Target, the bacterial transcriptional regulator MntR: MFESGEMYLETILILKKRNSLVRSIDIATELNFSKPSVSRAVGILKDDGYITVDASGAIELTDTGKEVAKYVYEKHKTLTQFFIEIAKVSPETAEEDACRIEHVISDETFQSLKRILEEKKI

Starting antibody Fv, heavy and light chains: VH: QVQLQESGPGLVKPSETLSVTCTVSGGSSSIISYSWGWIRQPPGKGLEWIGSIDGTGSTSYNPSLKSRVTISVDTSKNQFSLKLSSVTAADTAVYYCARVIVLNHDLDGGPDGGWFYHWGQGTLVTVSS VL: DIQMTQSPSTLSASVGDSVTITCRASQSVGDDLAWYQQKPGKAPKLLIYKADLLNSGVPSRFSGSGSGTEFTLTISSLQPDDFATYYCQQFYSQPVTFGQGTKLEIK

In silico complex, binder last:
Amino acid sequence: MFESGEMYLETILILKKRNSLVRSIDIATELNFSKPSVSRAVGILKDDGYITVDASGAIELTDTGKEVAKYVYEKHKTLTQFFIEIAKVSPETAEEDACRIEHVISDETFQSLKRILEEKKI
Amino acid sequence: QVQLQESGPGLVKPSETLSVTCTVSGGSSSIISYSWGWIRQPPGKGLEWIGSIDGTGSTSYNPSLKSRVTISVDTSKNQFSLKLSSVTAADTAVYYCARVIVLNHDLDGGPDGGWFYHWGQGTLVTVSS
Amino acid sequence: DIQMTQSPSTLSASVGDSVTITCRASQSVGDDLAWYQQKPGKAPKLLIYKADLLNSGVPSRFSGSGSGTEFTLTISSLQPDDFATYYCQQFYSQPVTFGQGTKLEIK
Repeated sequence: MFESGEMYLETILILKKRNSLVRSIDIATELNFSKPSVSRAVGILKDDGYITVDASGAIELTDTGKEVAKYVYEKHKTLTQFFIEIAKVSPETAEEDACRIEHVISDETFQSLKRILEEKKI
Repeated sequence: QVQLQESGPGLVKPSETLSVTCTVSGGSSSIISYSWGWIRQPPGKGLEWIGSIDGTGSTSYNPSLKSRVTISVDTSKNQFSLKLSSVTAADTAVYYCARVIVLNHDLDGGPDGGWFYHWGQGTLVTVSS
Repeated sequence: DIQMTQSPSTLSASVGDSVTITCRASQSVGDDLAWYQQKPGKAPKLLIYKADLLNSGVPSRFSGSGSGTEFTLTISSLQPDDFATYYCQQFYSQPVTFGQGTKLEIK
């Protein structure tokens, strides 16, 4: 999954909770991204099985796409916690850094950081 | 620097719906992946959590208000809103929006809670005939 | 719901004094506790999170301690700016709840 793809999936998850109908223009408006960039990202996400797009351009998350979006938020919370409790970083910096890192961290590294937190039993 | 600004009606009649909007500006300013909350304070009294919305768009509400509360987000305007229906004089309060820091409590198995890092200035809403 | 009880309700002190405010939880909250300062007509301001971690920009004369059910906020060498109302808040479980507040007044 490319980094911006996770941001698109999170955005679609939020929009679907607010509206029954989500199209590429809604994503472009929500993220303030260009129409060509959004069209390209939507195509990649569709081809990779994270979303479906029907003939009218209506977007739905697949079960896999939903799981990715929810997992990104879990990484956000866990990385924030790690930076606050282990690295002793201020909450604002910790959450901003977590937000950037959650999209690029490998699963192996993330799971290892999560185990360190669990062992500290905070 | 992140700033939160509430805007609300000032005065609401009993049985009507109270609506307050929080606009988020400054800093990284995107509301995606972050959590946001509403807290109220009746004049001269303590603080009560109303509800929160998390980075997935899922809402949590104080059970004492559960059936009357809706929190929603508009990411295009960087806003989130509170609606409280069927208000009475008991709902007169200063309404605060805040950024919530939520940590993962899967280790303990309980629901995730959070603390309020940045607060708006508050807006007074009076419920009166 | 987890009830948070603060003591005392009102505390009078002089500039230069050291004071301690106590917060008790009705069940264990681990270290999931925050402290806020609120001045009249202003929003609460975060002082301490995770029971003992000082928020950025908060003077080092503020400190927190405790875990489980008993927590304290200590303010050493009181300054005029410290006269305010203080709230504790648990964030172990929802609904998150606040103490009733402690008003710190100038003697």

The site is mostly helical. It includes target E10, I14, K17, R18 and E30 in one stretch, and target Y73, H76, K77, I84, E85, P91 and E95 in another. Every structure and outcome here comes from prediction, and none from an assay. Residues are numbered sequentially along each chain. Each trial is compared with the parent sequence, the best design up to that point.

## Trial 1

What does heavy I32S/D54E do?

Result: The pair is computed to be strongly unfavorable and is dropped. In the parent sequence, heavy I32 (CDR-H1) lies against target I14, and heavy D54 (CDR-H2) against target Y73. The variant cannot be placed reliably, so its contacts offer no explanation.

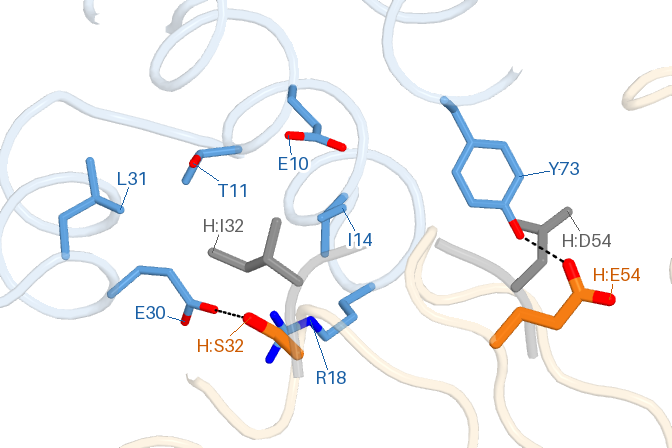
Heavy I32S/D54E, old side chains gray and new ones orange, with target I14, E30 and Y73 in blue. Only one of the repeated predictions is pictured each time, with dashes for its possible hydrogen bonds; only those that persist from model to model count as bonds in the text.

## Trial 2

How does heavy I31W/S33Y in CDR-H1 fare?

Result: It is a better predicted binder and becomes the parent sequence. Heavy I31 had no stable contact, whereas W31 hydrogen-bonds to target E30 through its backbone. Heavy Y33 keeps serine's hydrogen bond to target E10, loses its backbone bond to target H76, and rests against target E10, Y73 and H76. Tyrosine plausibly suits this spot by combining a hydroxyl with a broad ring.

The pose also shifts: heavy I32 reaches target E30, heavy G55 target R18 and heavy T56 target I14, while heavy Y34 loses its hold on target H76, E95 and C99. Neither swap can be credited alone.

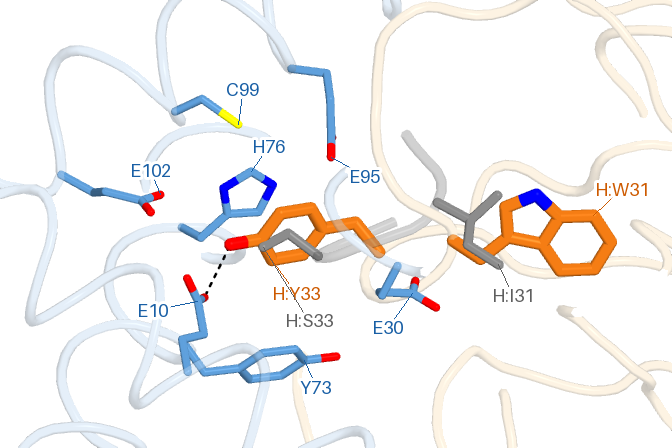
Heavy I31W/S33Y with target E10, E30, Y73 and H76.

## Trial 3

What about heavy N104K/G113P in CDR-H3?

Result: These swaps are expected to help and are carried forward. Heavy N104 only grazed target K77, and heavy K104, G113 and P113 all lack lasting target contacts. The contacts do not explain the gain, though proline might stiffen the loop.

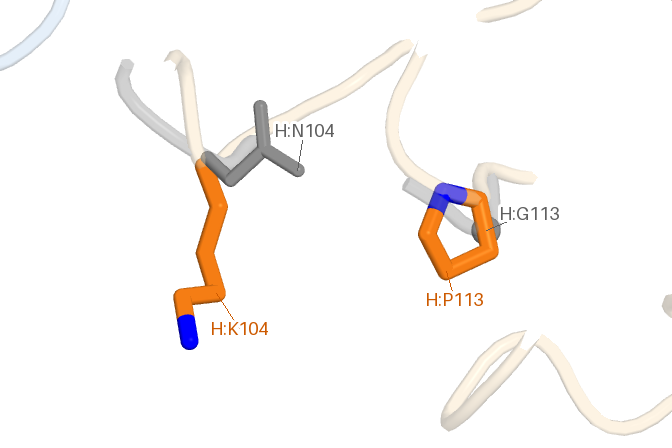
Heavy N104K/G113P, with no target residue close enough to draw.

## Trial 4

How does heavy R99Y/H105Y in CDR-H3 compare?

Result: It scores level with the parent sequence, which stays. Heavy Y99 gives up arginine's faint contact with target E95. Heavy Y105 extends histidine's contact with target K77 to target Y73 and E74. Meanwhile light D31 approaches target E85, and repulsion between these acids may offset the added surface.

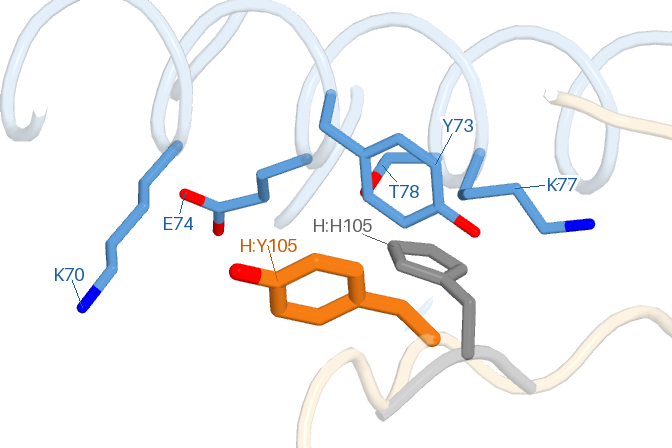
Heavy H105Y with target Y73, E74 and K77.

## Trial 5

What follows from heavy G55E/T56V in CDR-H2?

Result: The variant is a poorer predicted binder and is set aside. Heavy E55 retains the backbone hydrogen bond to target R18 and adds a bond to target Y73. Heavy V56 still meets target I14 and K17 but loses threonine's backbone bond to target R18. Heavy S30 and W31 also release target E30, and heavy I32 leaves target E10, so a local gain seems to come at CDR-H1's expense.

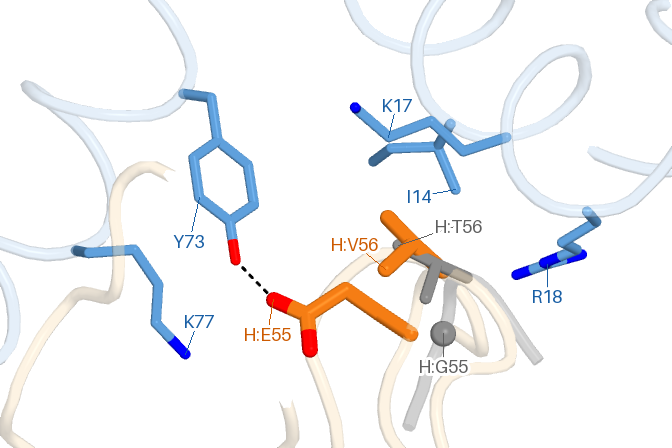
Heavy G55E/T56V with target I14, K17, R18 and Y73.

## Trial 6

Where does heavy I32S/V102T land?

Result: It scores far below the parent sequence and is not kept. Heavy I32 fitted against target E10, I14 and E30. Serine still touches target I14 and hydrogen-bonds to target E30, but heavy S30 and W31 lose their bonds to that glutamate. In CDR-H3, heavy T102 turns a glancing contact with target K77 into hydrogen bonds. These apparently cannot make up for the disturbed CDR-H1.

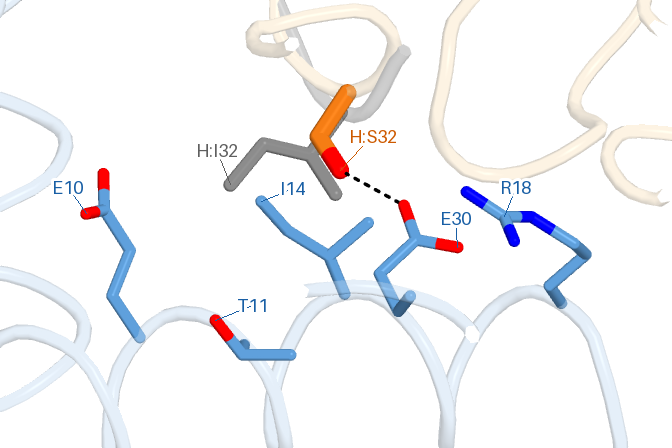
Heavy I32S with target E10, I14 and E30.

## Trial 7

What is the effect of heavy Y33S/H105L?

Result: The swaps are expected to hurt badly and are dropped. Heavy Y33 hydrogen-bonded to target E10 and E102 and lay against target Y73 and H76, while serine only brushes target H76, K77 and E95. The bonds from heavy S30 and W31 to target E30 also disappear. Heavy L105 meets target K77 as histidine did, making the lost ring at heavy 33 the likelier cause.

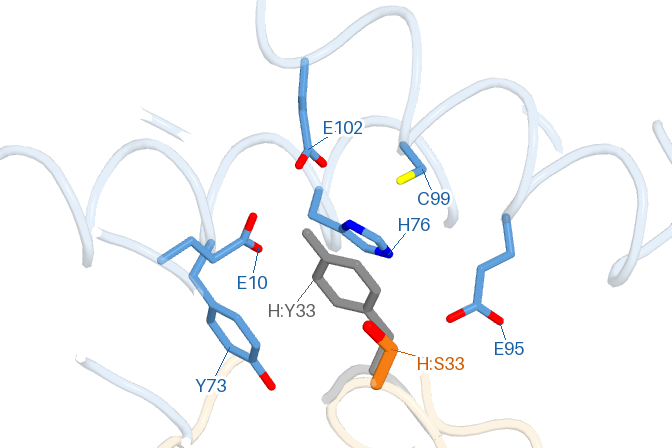
Heavy Y33S with target E10, Y73, H76 and E102.

## Trial 8

How does heavy Y34K/Y117R do?

Result: The pair is computed to be roughly neutral, so the parent sequence stands. In CDR-H1, heavy K34 loses tyrosine's marginal contact with target E95. In CDR-H3, heavy R117 trades contact with target P91 for a salt bridge to target E92, which heavy H118 now also hydrogen-bonds. Light Y49 comes off target P91, so polar gains may simply balance nonpolar losses.

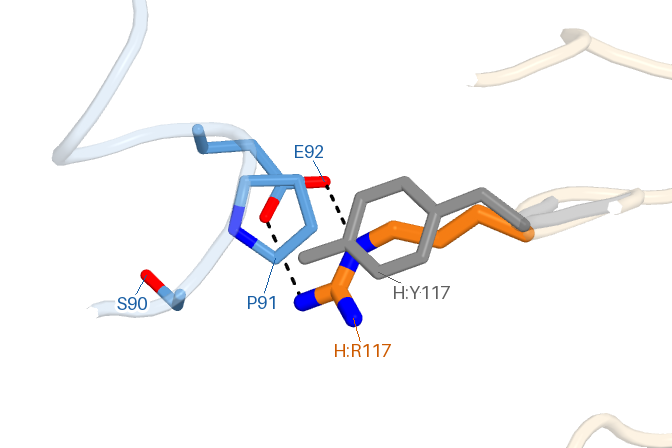
Heavy Y117R with target P91 and E92.

## Trial 9

What happens with heavy R99N/L107M in CDR-H3?

Result: This combination is computed to be unfavorable and is left behind. Heavy N99 loses arginine's light touch on target E95. Heavy M107 keeps leucine's contacts with target K17 and Y73 and adds target L13 and I14. Despite that wider reach, heavy W31 loses its backbone bond to target E30, a possible reason for the decline.

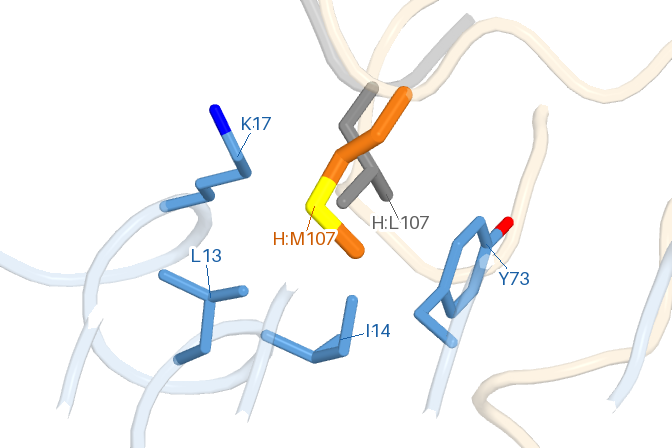
Heavy L107M with target L13, I14, K17 and Y73.

## Trial 10

What comes of heavy S30H/I32V in CDR-H1?

Result: The design scores below the parent sequence and is discarded. Heavy S30 hydrogen-bonded to target E30, but histidine lies against target C99 instead. The shorter heavy V32 keeps target I14 and E30 and misses target E10. Heavy W31 loses its bond to target E30 too, suggesting that the loop's fit is sensitive to side-chain size.

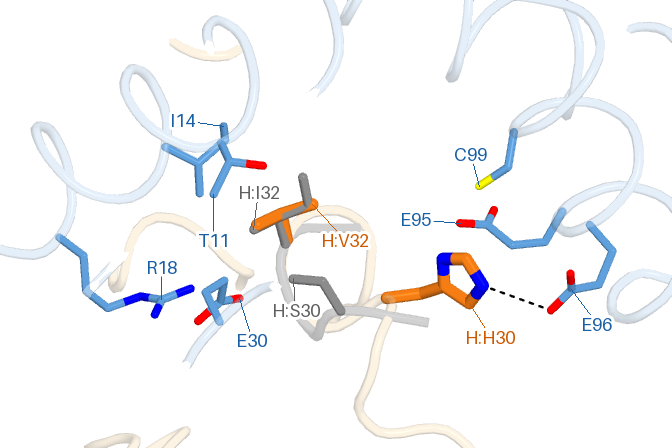
Heavy S30H/I32V with target I14, E30 and C99.

## Trial 11

How does heavy Y33L/H105Q perform?

Result: These swaps are expected to hurt, and the parent sequence remains. Heavy L33 keeps contact with target H76 but has no hydroxyl to offer target E10 or E102. Heavy Q105 only skims target Y73 and K77, where histidine sat against the lysine. Heavy W31 also lets go of target E30. Nonpolar bulk alone seems an incomplete substitute for tyrosine.

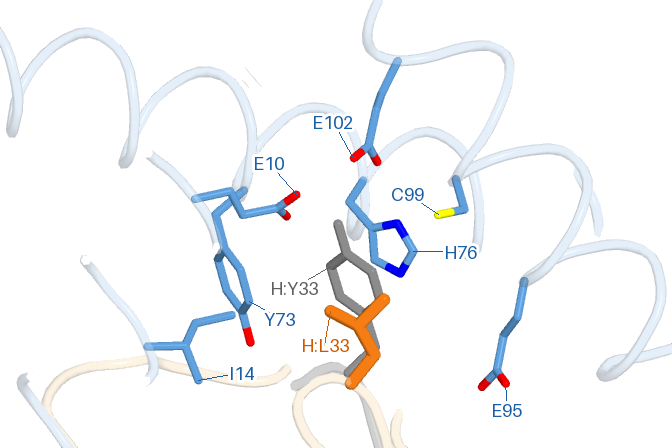
Heavy Y33L with target E10, Y73, H76 and E102.

## Trial 12

What does heavy Y117L with light Y49F do?

Result: Together they make a poorer predicted binder and are not retained. Both tyrosines rested against target P91. Light F49, in the framework, still does and adds target I84, but heavy L117 hardly reaches target P91 or E92. Light K50 also loses its close fit against target E85. Either weakened contact could contribute.

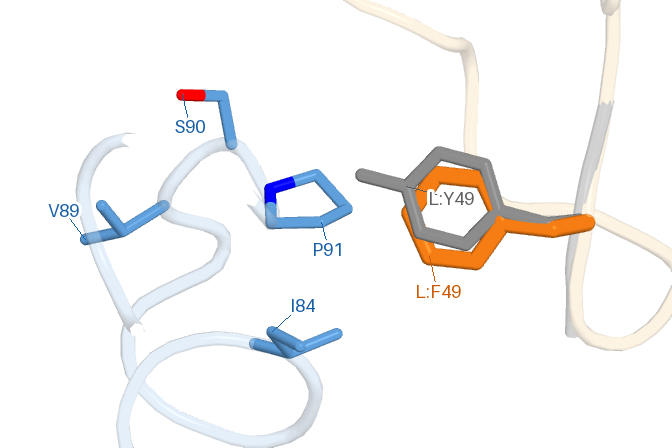
Light Y49F with target I84 and P91.

## Trial 13

How does heavy R99D/G110P in CDR-H3 turn out?

Result: It scores above the parent sequence and replaces it. Heavy R99 only grazed target E95, and neither new residue contacts the target consistently. Heavy L107 gains target I14, perhaps because proline shapes the loop. The swaps' separate effects are unknown, and the contacts show no advantage for aspartate.

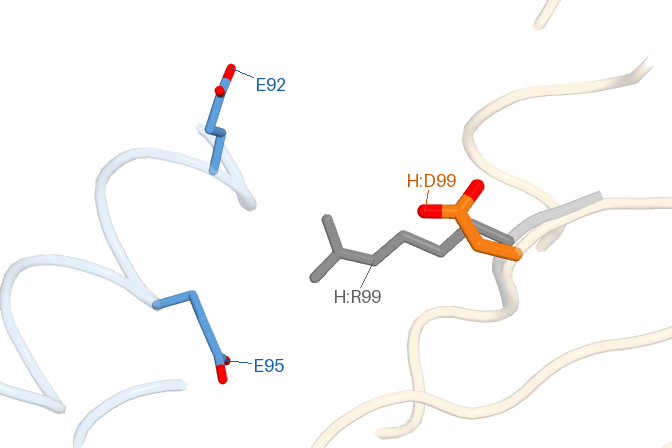
Heavy R99D with target E92 and E95.

## Trial 14

What about heavy S30N with light Y49N?

Result: The pair is computed to be unfavorable and is dropped. Heavy N30 replaces serine's hydrogen bond to target E30 with faint contacts to target T11, E30 and L31. Light N49 lacks the ring that covered target P91 and just brushes target I84. Heavy Y117 gains a hydrogen bond to target E92, apparently too little to compensate.

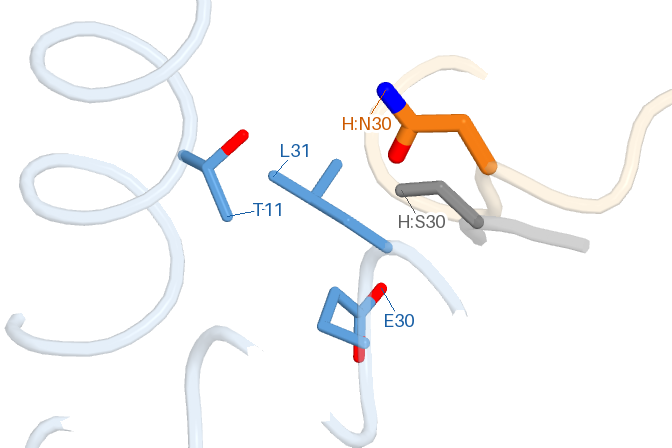
Heavy S30N with target T11, E30 and L31.

## Trial 15

What results from heavy S29G/Y33S in CDR-H1?

Result: The variant is a much poorer predicted binder and is not kept. Heavy G29 gives up only slight contacts with target E30, L31 and N32. Heavy S33 loses tyrosine's contacts with target E10, Y73, H76 and E102, merely grazing target E95. Y33S has now accompanied a large drop with different partners, which points to the missing tyrosine.

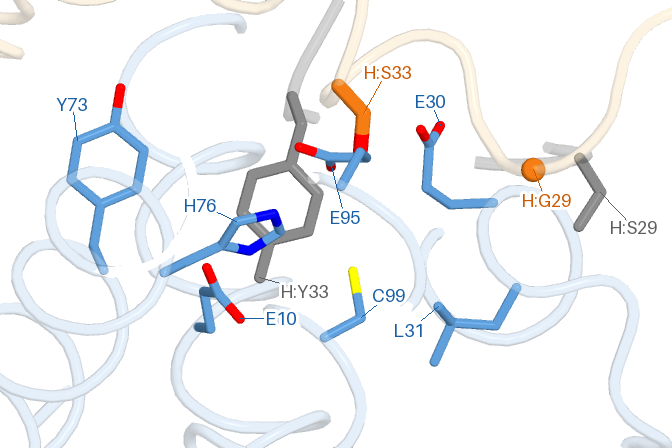
Heavy S29G/Y33S with target E10, E30, Y73 and H76.

## The design and its interface

The best design comes from trial 13 and carries heavy I31W/S33Y/R99D/N104K/G110P/G113P. It is a far better predicted binder than the start, with a confidently modelled interface.

Final sequence: VH: QVQLQESGPGLVKPSETLSVTCTVSGGSSSWIYYSWGWIRQPPGKGLEWIGSIDGTGSTSYNPSLKSRVTISVDTSKNQFSLKLSSVTAADTAVYYCADVIVLKHDLDGPPDPGWFYHWGQGTLVTVSS VL: DIQMTQSPSTLSASVGDSVTITCRASQSVGDDLAWYQQKPGKAPKLLIYKADLLNSGVPSRFSGSGSGTEFTLTISSLQPDDFATYYCQQFYSQPVTFGQGTKLEIK

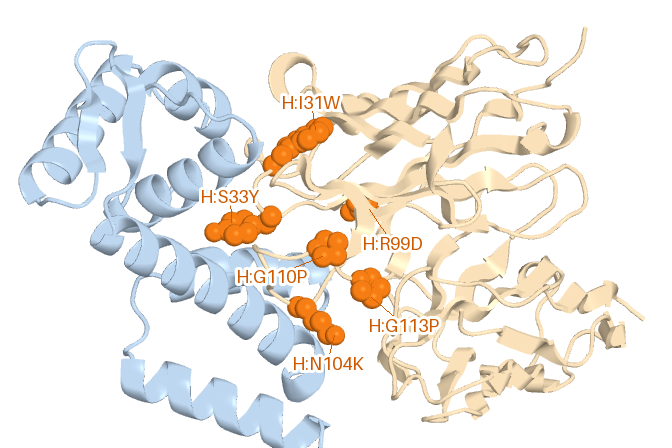
The final complex, target pale blue and binder pale orange, with side chains that differ from the start as orange spheres.

The predictions favor a closely fitted CDR-H1. That means a small hydroxyl at heavy 30 and the backbone of heavy W31 bonding to target E30, isoleucine at heavy 32 against target I14, and tyrosine at heavy 33 linking target E10 and E102 while covering target Y73 and H76.

In CDR-H2, heavy G55 offers its backbone to target R18, and heavy T56 meets target I14 and K17. In CDR-H3, leucines at heavy 103 and 107 cover target I84 and Y73 respectively, and the loop's prolines each arrived in a favorable pair. Heavy I101, heavy Y117 and light Y49 surround target P91, while heavy D108 and light K50 supply opposite charges for target K17 and E85.

Although swaps were only tested in pairs, the predictions argue against shrinking heavy 32 or 33, enlarging heavy 30, or replacing light Y49. They also disfavor gaining contacts elsewhere at the cost of CDR-H1's hydrogen bonds to target E30.